The surface covered by this nanobody consisted mostly of loops, where exposed backbone and small hydrophobic side chains lay among acidic residues. It belonged to a cupin domain-containing protein from Natrinema. All the structures and outcomes described here were computed, so they are plausible predictions that no measurement has verified.

Target sequence: MTEPLVRRDDEIEYEPVEAADGLEKGVLIADDHGAPNFAIRRFVLAAGGEVPKHTNDVEHEQYVLAGEYTVGIGDEEHDVEAGDSLLIPAGTVHWYRNEGDEPGAFICAVPNGNDEIELLE

Starting nanobody sequence: QVQLQESGGGLEQAGDSLRLSCAASGLTVSKYAMGWFRQAPGKEREFVAYIIGKRGYTYYTNSVKGRFTISRDNAKNTVYLQMNSLKPEDTAVYYCARLKPEDGLILIEEADYWGQGTQVTVSS

Predicted complex (target, then binder):
Amino acid sequence: MTEPLVRRDDEIEYEPVEAADGLEKGVLIADDHGAPNFAIRRFVLAAGGEVPKHTNDVEHEQYVLAGEYTVGIGDEEHDVEAGDSLLIPAGTVHWYRNEGDEPGAFICAVPNGNDEIELLE
Amino acid sequence: QVQLQESGGGLEQAGDSLRLSCAASGLTVSKYAMGWFRQAPGKEREFVAYIIGKRGYTYYTNSVKGRFTISRDNAKNTVYLQMNSLKPEDTAVYYCARLKPEDGLILIEEADYWGQGTQVTVSS
Repeated sequence: MTEPLVRRDDEIEYEPVEAADGLEKGVLIADDHGAPNFAIRRFVLAAGGEVPKHTNDVEHEQYVLAGEYTVGIGDEEHDVEAGDSLLIPAGTVHWYRNEGDEPGAFICAVPNGNDEIELLE
Repeated sequence: QVQLQESGGGLEQAGDSLRLSCAASGLTVSKYAMGWFRQAPGKEREFVAYIIGKRGYTYYTNSVKGRFTISRDNAKNTVYLQMNSLKPEDTAVYYCARLKPEDGLILIEEADYWGQGTQVTVSS
């Protein structure tokens, strides 16, 4: 049975996302913590940072915590700012660019199994 | 070992249709993000289309949207590119590829396995 859990802000370890420039990922609560249905991650996108065009086979729900930046979703570009919410449907190409002088940050919720890419041996 | 083998290329006239096939061995096409790329003479290789996930989500570069259809037959472990309403600008070597997964992202403009390519030539 899953136990109750509170993780404090200073317990979150951020790691660079090597596929991107200036993006760090912090896993807040995920299946490794006993969450059976979805994960919540926090990302920080440095000033001048960018994430290349990519896709995933599950949807992403996002909430902007800080900053202003541009998100490409499909064929459209959107300028987003703190307080905005985003849906990126499964299989949709997206990318990010922070052309501002302050960091951007967002929460990203994803269903478990969003990384159903078979690992190479 | 992974092998991707394209076939079906040829010489066509503008307005014709052509279907490319990519037979895979050493990987299961339904488990990976698979795509088509093309390289025209004197140009860089460019993304054309992908198909990903168990549900087969697809995406196309703007220049082929509405004319090309990517699909797959999981029983035959084969990916297809149906190319309708061909234009001379579609002349290129077409490559089947597996898109590169990195950090849980499927990068659409990069691949880590490539086929040998098949030539498609469209005359006006």

Numbering runs sequentially along each chain, without an antibody scheme. At the start, the binder's CDR3 lay along target residues K53 to N56 and reached V17 to A19. CDR2 covered target T55, G91 and their neighbours, while CDR1 met target E118 and L120. Each design was made from the current lead, meaning the best design so far, and compared with it.

My guess from the modelling is that Y50->L with E109->Q weakened binding. In CDR2, Y50 had hydrogen-bonded to target T55 and the backbone of G91 while resting against V93, whereas binder E109 had only grazed target K53. Leucine has no hydroxyl for those bonds, which made it the likelier culprit, but the variant had no reliable pose and neither substitution was tested alone.

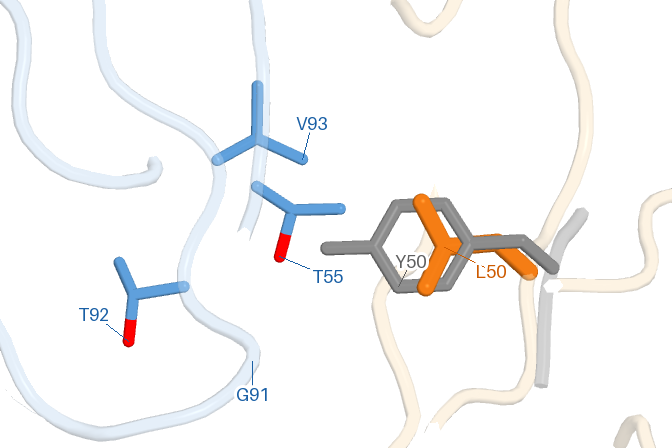
Binder Y50->L beside target T55, G91, T92 and V93, with the old side chain in gray, the new one in orange and the target residues in blue. Here and below, any dashes link polar atoms that lie close in one sampled model; the description keeps to bonds found in a majority of the models.

For the I108->M variant, the predicted binding was far worse. In CDR3, I108 had formed a backbone-to-backbone hydrogen bond with target K53 and nestled against K53, H54, T55 and V93. The model could not place the variant with confidence. Methionine is also hydrophobic, so the site probably needed the compact, branched shape of isoleucine.

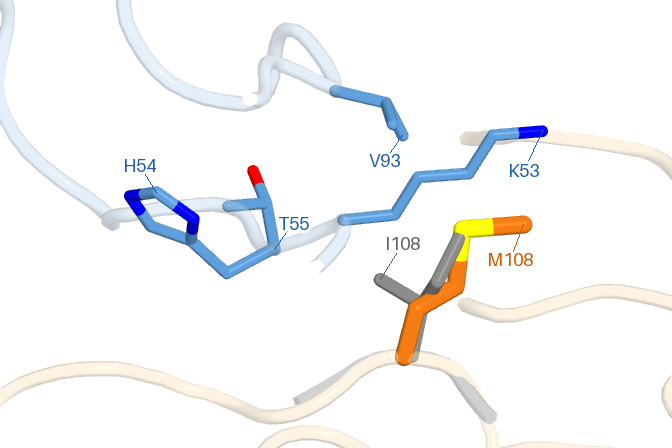
Binder I108->M with target K53, H54, T55 and V93.

Combining I106->Y with I108->G seemed to hurt predicted binding badly. Binder I106 had paired its backbone with target T55 and touched I117, so both isoleucines had held CDR3 along the same stretch of target. No dependable pose emerged. Glycine removes a side chain and loosens the backbone, while tyrosine may have been too bulky, and either could have spoiled the pairing.

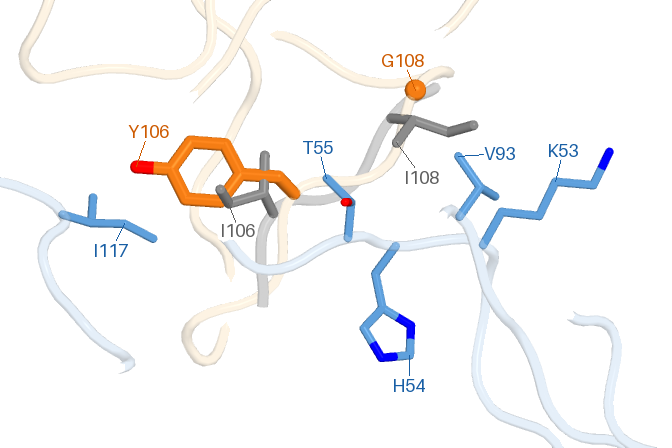
Binder I106->Y and I108->G, overlaid on the lead's pose, with target K53, H54, T55, V93 and I117.

With I52->K and G104->I, the nanobody was predicted to rank far below the current lead. I52 in CDR2 had lain against target T55, N56 and D57, and the backbone of G104 in CDR3 had hydrogen-bonded to target N56. Glycine permits turns that branched residues resist, and lysine is costly to bury. Both explanations remained tentative because the variant's position was uncertain.

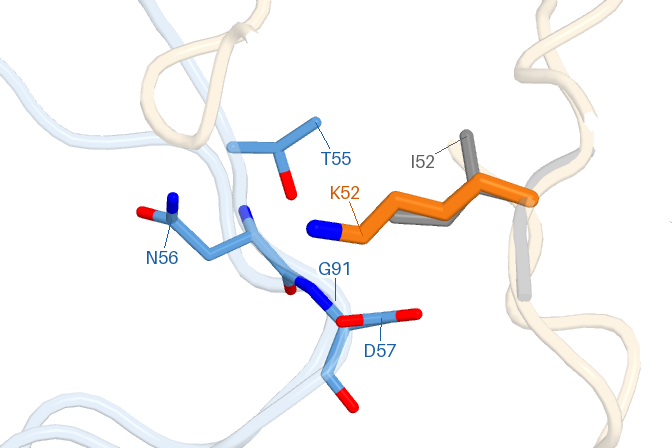
Binder I52->K, overlaid on the lead's pose, with target T55, N56, D57 and G91.

My reading of the prediction is that Y59->N with G104->M greatly weakened binding. Y59 in CDR2 had hydrogen-bonded to target D75 and leaned on V93, a long reach for asparagine. There was no trustworthy structure to inspect. Both designs that replaced binder G104 fared badly, suggesting a need for glycine, although each carried another substitution.

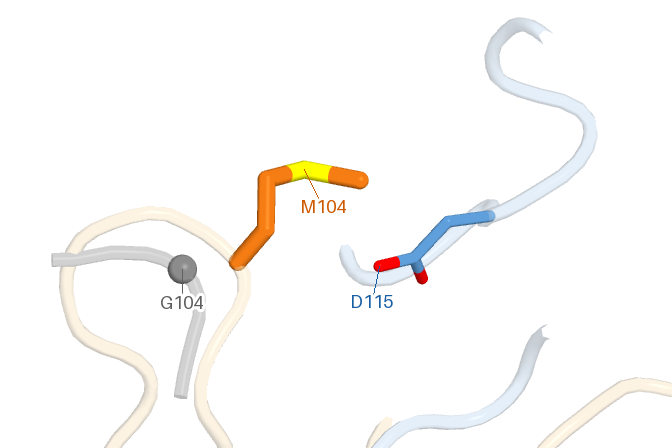
Binder G104->M with target D115.

For the variant carrying Y32->H and P101->L, the modelled interface bound better. In CDR1, H32 kept the tyrosine's contacts with target E118 and L120 and added a hydrogen bond to the E118 backbone. In CDR3, P101 had scarcely reached target I117, whereas L101 settled against L119. The new bond, the hydrophobic contact or both may have helped. This design replaced the starting sequence as the current lead.

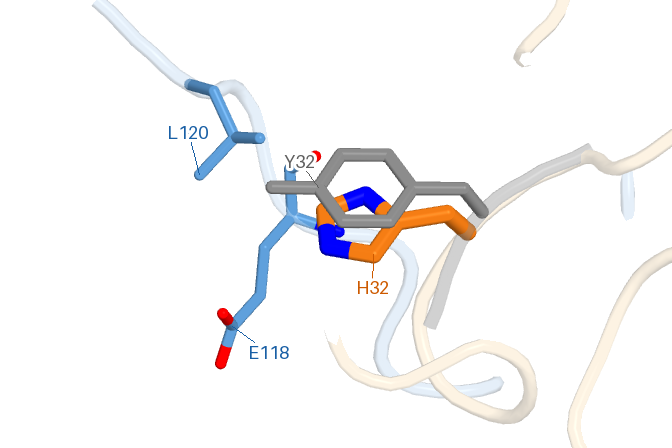
Binder Y32->H with target E118 and L120.

The I52->N substitution seemed to hurt binding in the model. Binder I52 had rested on target T55 and D57, and asparagine exchanged that packing for a hydrogen bond to D57. Elsewhere, binder Y50 lost contact with target V93, and binder L101 with target L119. A polar group must give up water to form such a bond, so the gain probably did not repay the lost packing.

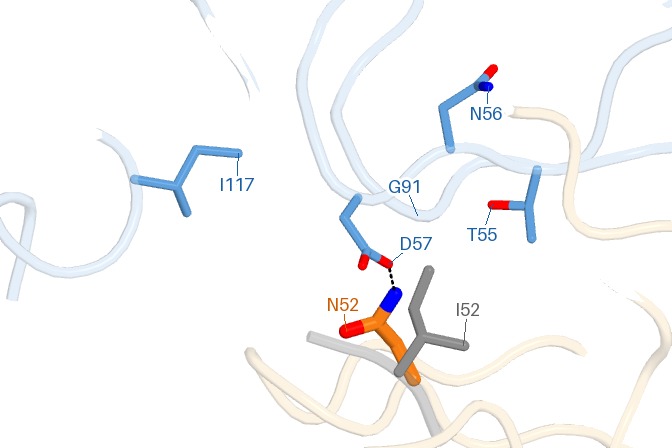
Binder I52->N with target T55, N56, D57, G91 and I117.

With K54->G and Y57->P, both in CDR2, the design ranked alongside the current lead in predicted binding. Binder position 54 only brushed target E116 before and after. Proline kept the tyrosine's contact with target A90 but lost G91, and binder L107 came away from target A19. Either these contacts mattered little or the substitutions offset each other, and neither was kept.

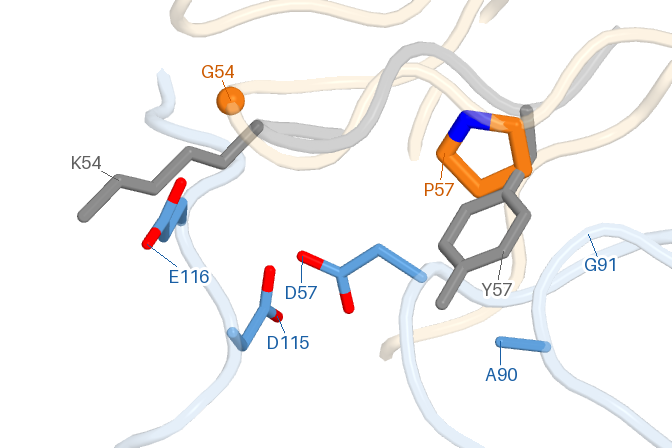
Binder Y57->P and K54->G with target D57, A90, G91, D115 and E116.

I took the model to mean that K31->R with Y57->M sharply weakened binding. K31 in CDR1 had held target E118 through a salt bridge and a backbone hydrogen bond, while binder Y57 had covered target A90 and G91. Arginine keeps the charge but changes its geometry. The earlier tolerance of proline at binder position 57 cast some suspicion on arginine, but without a settled pose the cause stayed open.

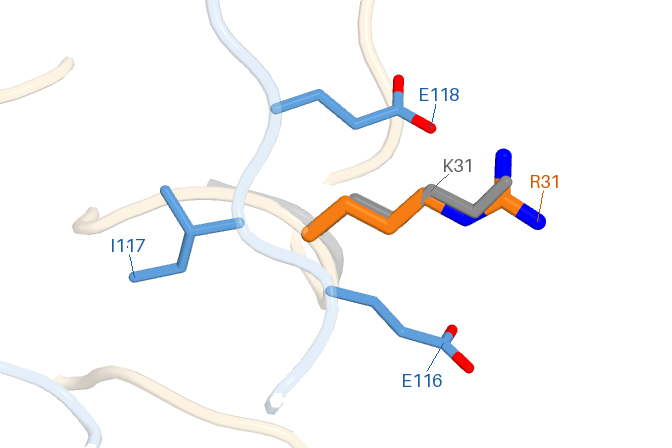
Binder K31->R, overlaid on the lead's pose, with target E116, I117 and E118.

For the R98->E and L107->N variant, computed binding was much worse. These CDR3 residues had touched target L120 and A19, respectively, and their replacements could not be placed reliably. Reversing a charge near the target's acidic tail could have been costly, as could putting a polar amide against alanine's methyl group.

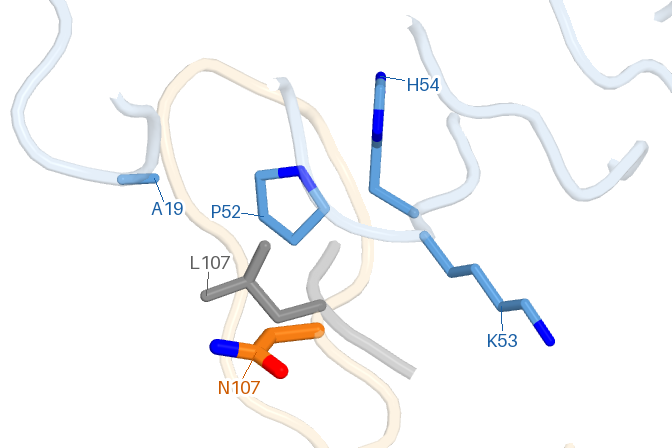
Binder L107->N, overlaid on the lead's pose, with target A19, P52, K53 and H54.

Pairing K54->E with L105->M seemed to help predicted binding. In CDR3, L105 had contacted only target H54, while the longer, flexible methionine also reached A19 and V51, plausibly filling the space better. Binder E54 lay against target E116, which lysine had hardly touched, although neighbouring negative charges would normally repel. Both substitutions joined H32 and L101 in the current lead.

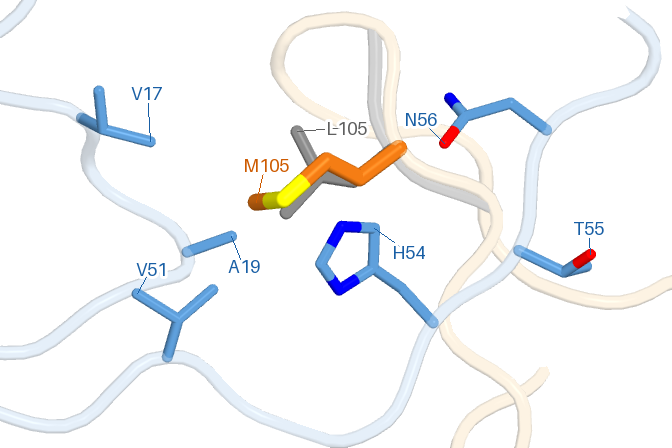
Binder L105->M with target V17, A19, V51, H54, T55 and N56.

With D103->L, the nanobody's expected binding fell far below that of the current lead. D103 in CDR3 had touched target V17 and hydrogen-bonded to the backbone of E18 and A19. The variant found no convincing pose. Aspartate is well suited to accepting hydrogen bonds from a loop's exposed amides, and leucine's side chain cannot, so the substitution probably removed an anchor.

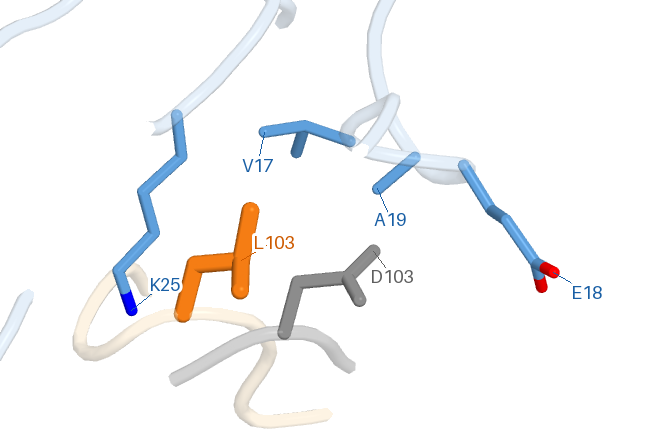
Binder D103->L, overlaid on the lead's pose, with target V17, E18, A19 and K25.

My guess, going by the prediction, is that E54->K weakened binding. The restored lysine gave up the contact with target E116 and only skimmed target D57, while binder I108 lost its packing against target T55. Because binder M105 stayed in place, this reversal suggested that replacing lysine had contributed to the earlier gain. Simple charge pairing did not explain it, since acidic neighbours should have favored lysine.

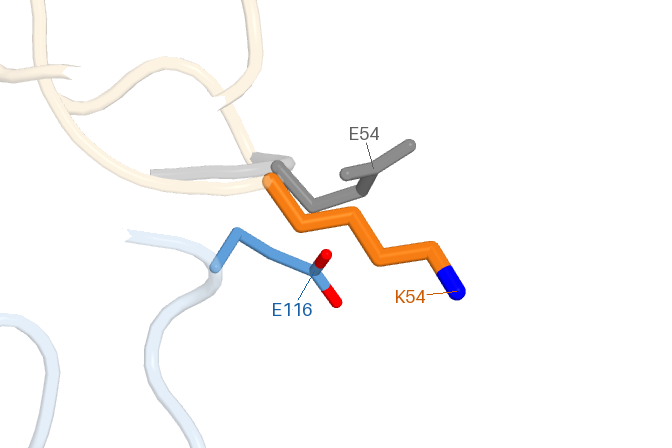
Binder E54->K with target E116.

For the E54->N variant, the interface was predicted to bind about as well as before. Asparagine made no lasting contact with the target, while binder K31 regained its salt bridge to target E118. Glutamate's charge and its contact with target E116 thus appeared dispensable, and being rid of lysine may have mattered more. The current lead kept E54.

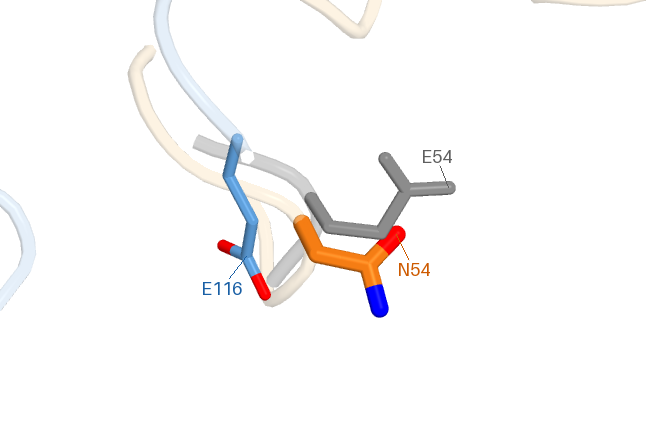
Binder E54->N with target E116.

The Y59->W substitution seemed to help modelled binding. In the current lead, binder Y59 had touched only target V93, no longer making its original hydrogen bond to D75. Tryptophan kept the V93 contact and extended to target G74 and T92, so its broader ring probably covered this patch more fully. The substitution was kept.

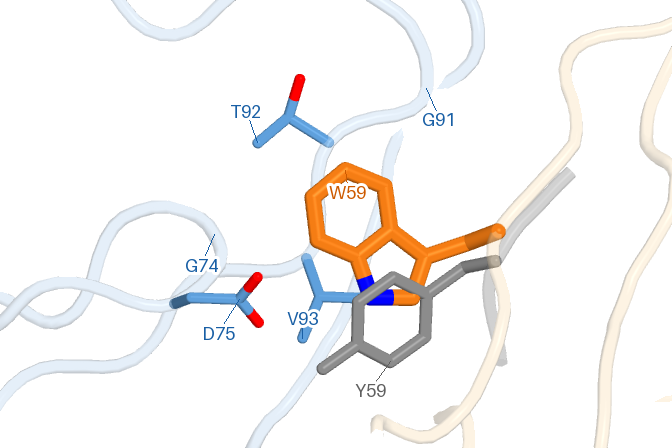
Binder Y59->W with target G74, D75, G91, T92 and V93.

That design was the best overall, carrying Y32->H, K54->E, Y59->W, P101->L and L105->M. It was predicted to bind far better than the starting nanobody, and its interface was modelled with confidence.

Final nanobody sequence: QVQLQESGGGLEQAGDSLRLSCAASGLTVSKHAMGWFRQAPGKEREFVAYIIGERGYTWYTNSVKGRFTISRDNAKNTVYLQMNSLKPEDTAVYYCARLKLEDGMILIEEADYWGQGTQVTVSS

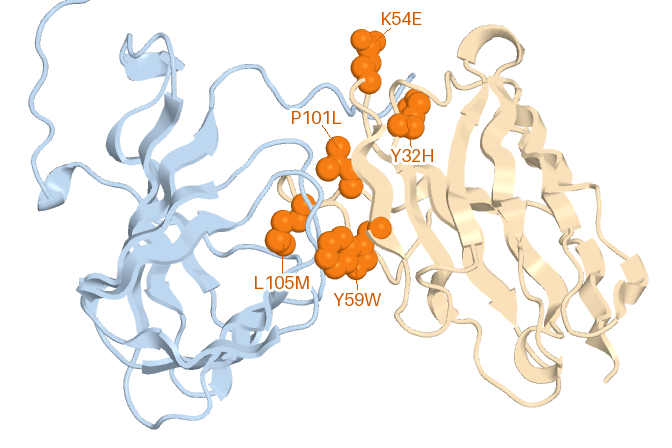
The whole final complex, with the target in pale blue, the binder in pale orange and the side chains that differ from the start as orange spheres.

Taken together, the predictions favored a CDR3 whose backbone paired with target K53 and T55, through binder I108 and I106. The clearest needs were for branched, hydrophobic isoleucine at binder position 108 and a hydrogen-bond acceptor such as aspartate at 103, facing the backbone of target E18 and A19. Binder G104, M105 and L107 completed that loop's central contacts, while binder H32 and L101 met the target's tail, with L101 finally resting on target I117. The evidence for these five residues, and for binder K31, Y50, R98 and I106, came only from paired substitutions.

In the binder's CDR2, the predictions favored a hydrogen-bonding tyrosine at 50, hydrophobic packing at 52, a broad aromatic ring at 59, and glutamate or asparagine over lysine at 54. They argued against replacing binder I108 even with methionine, making D103 hydrophobic, trading the packing of I52 for a hydrogen bond and, less certainly, adding bulk at G104.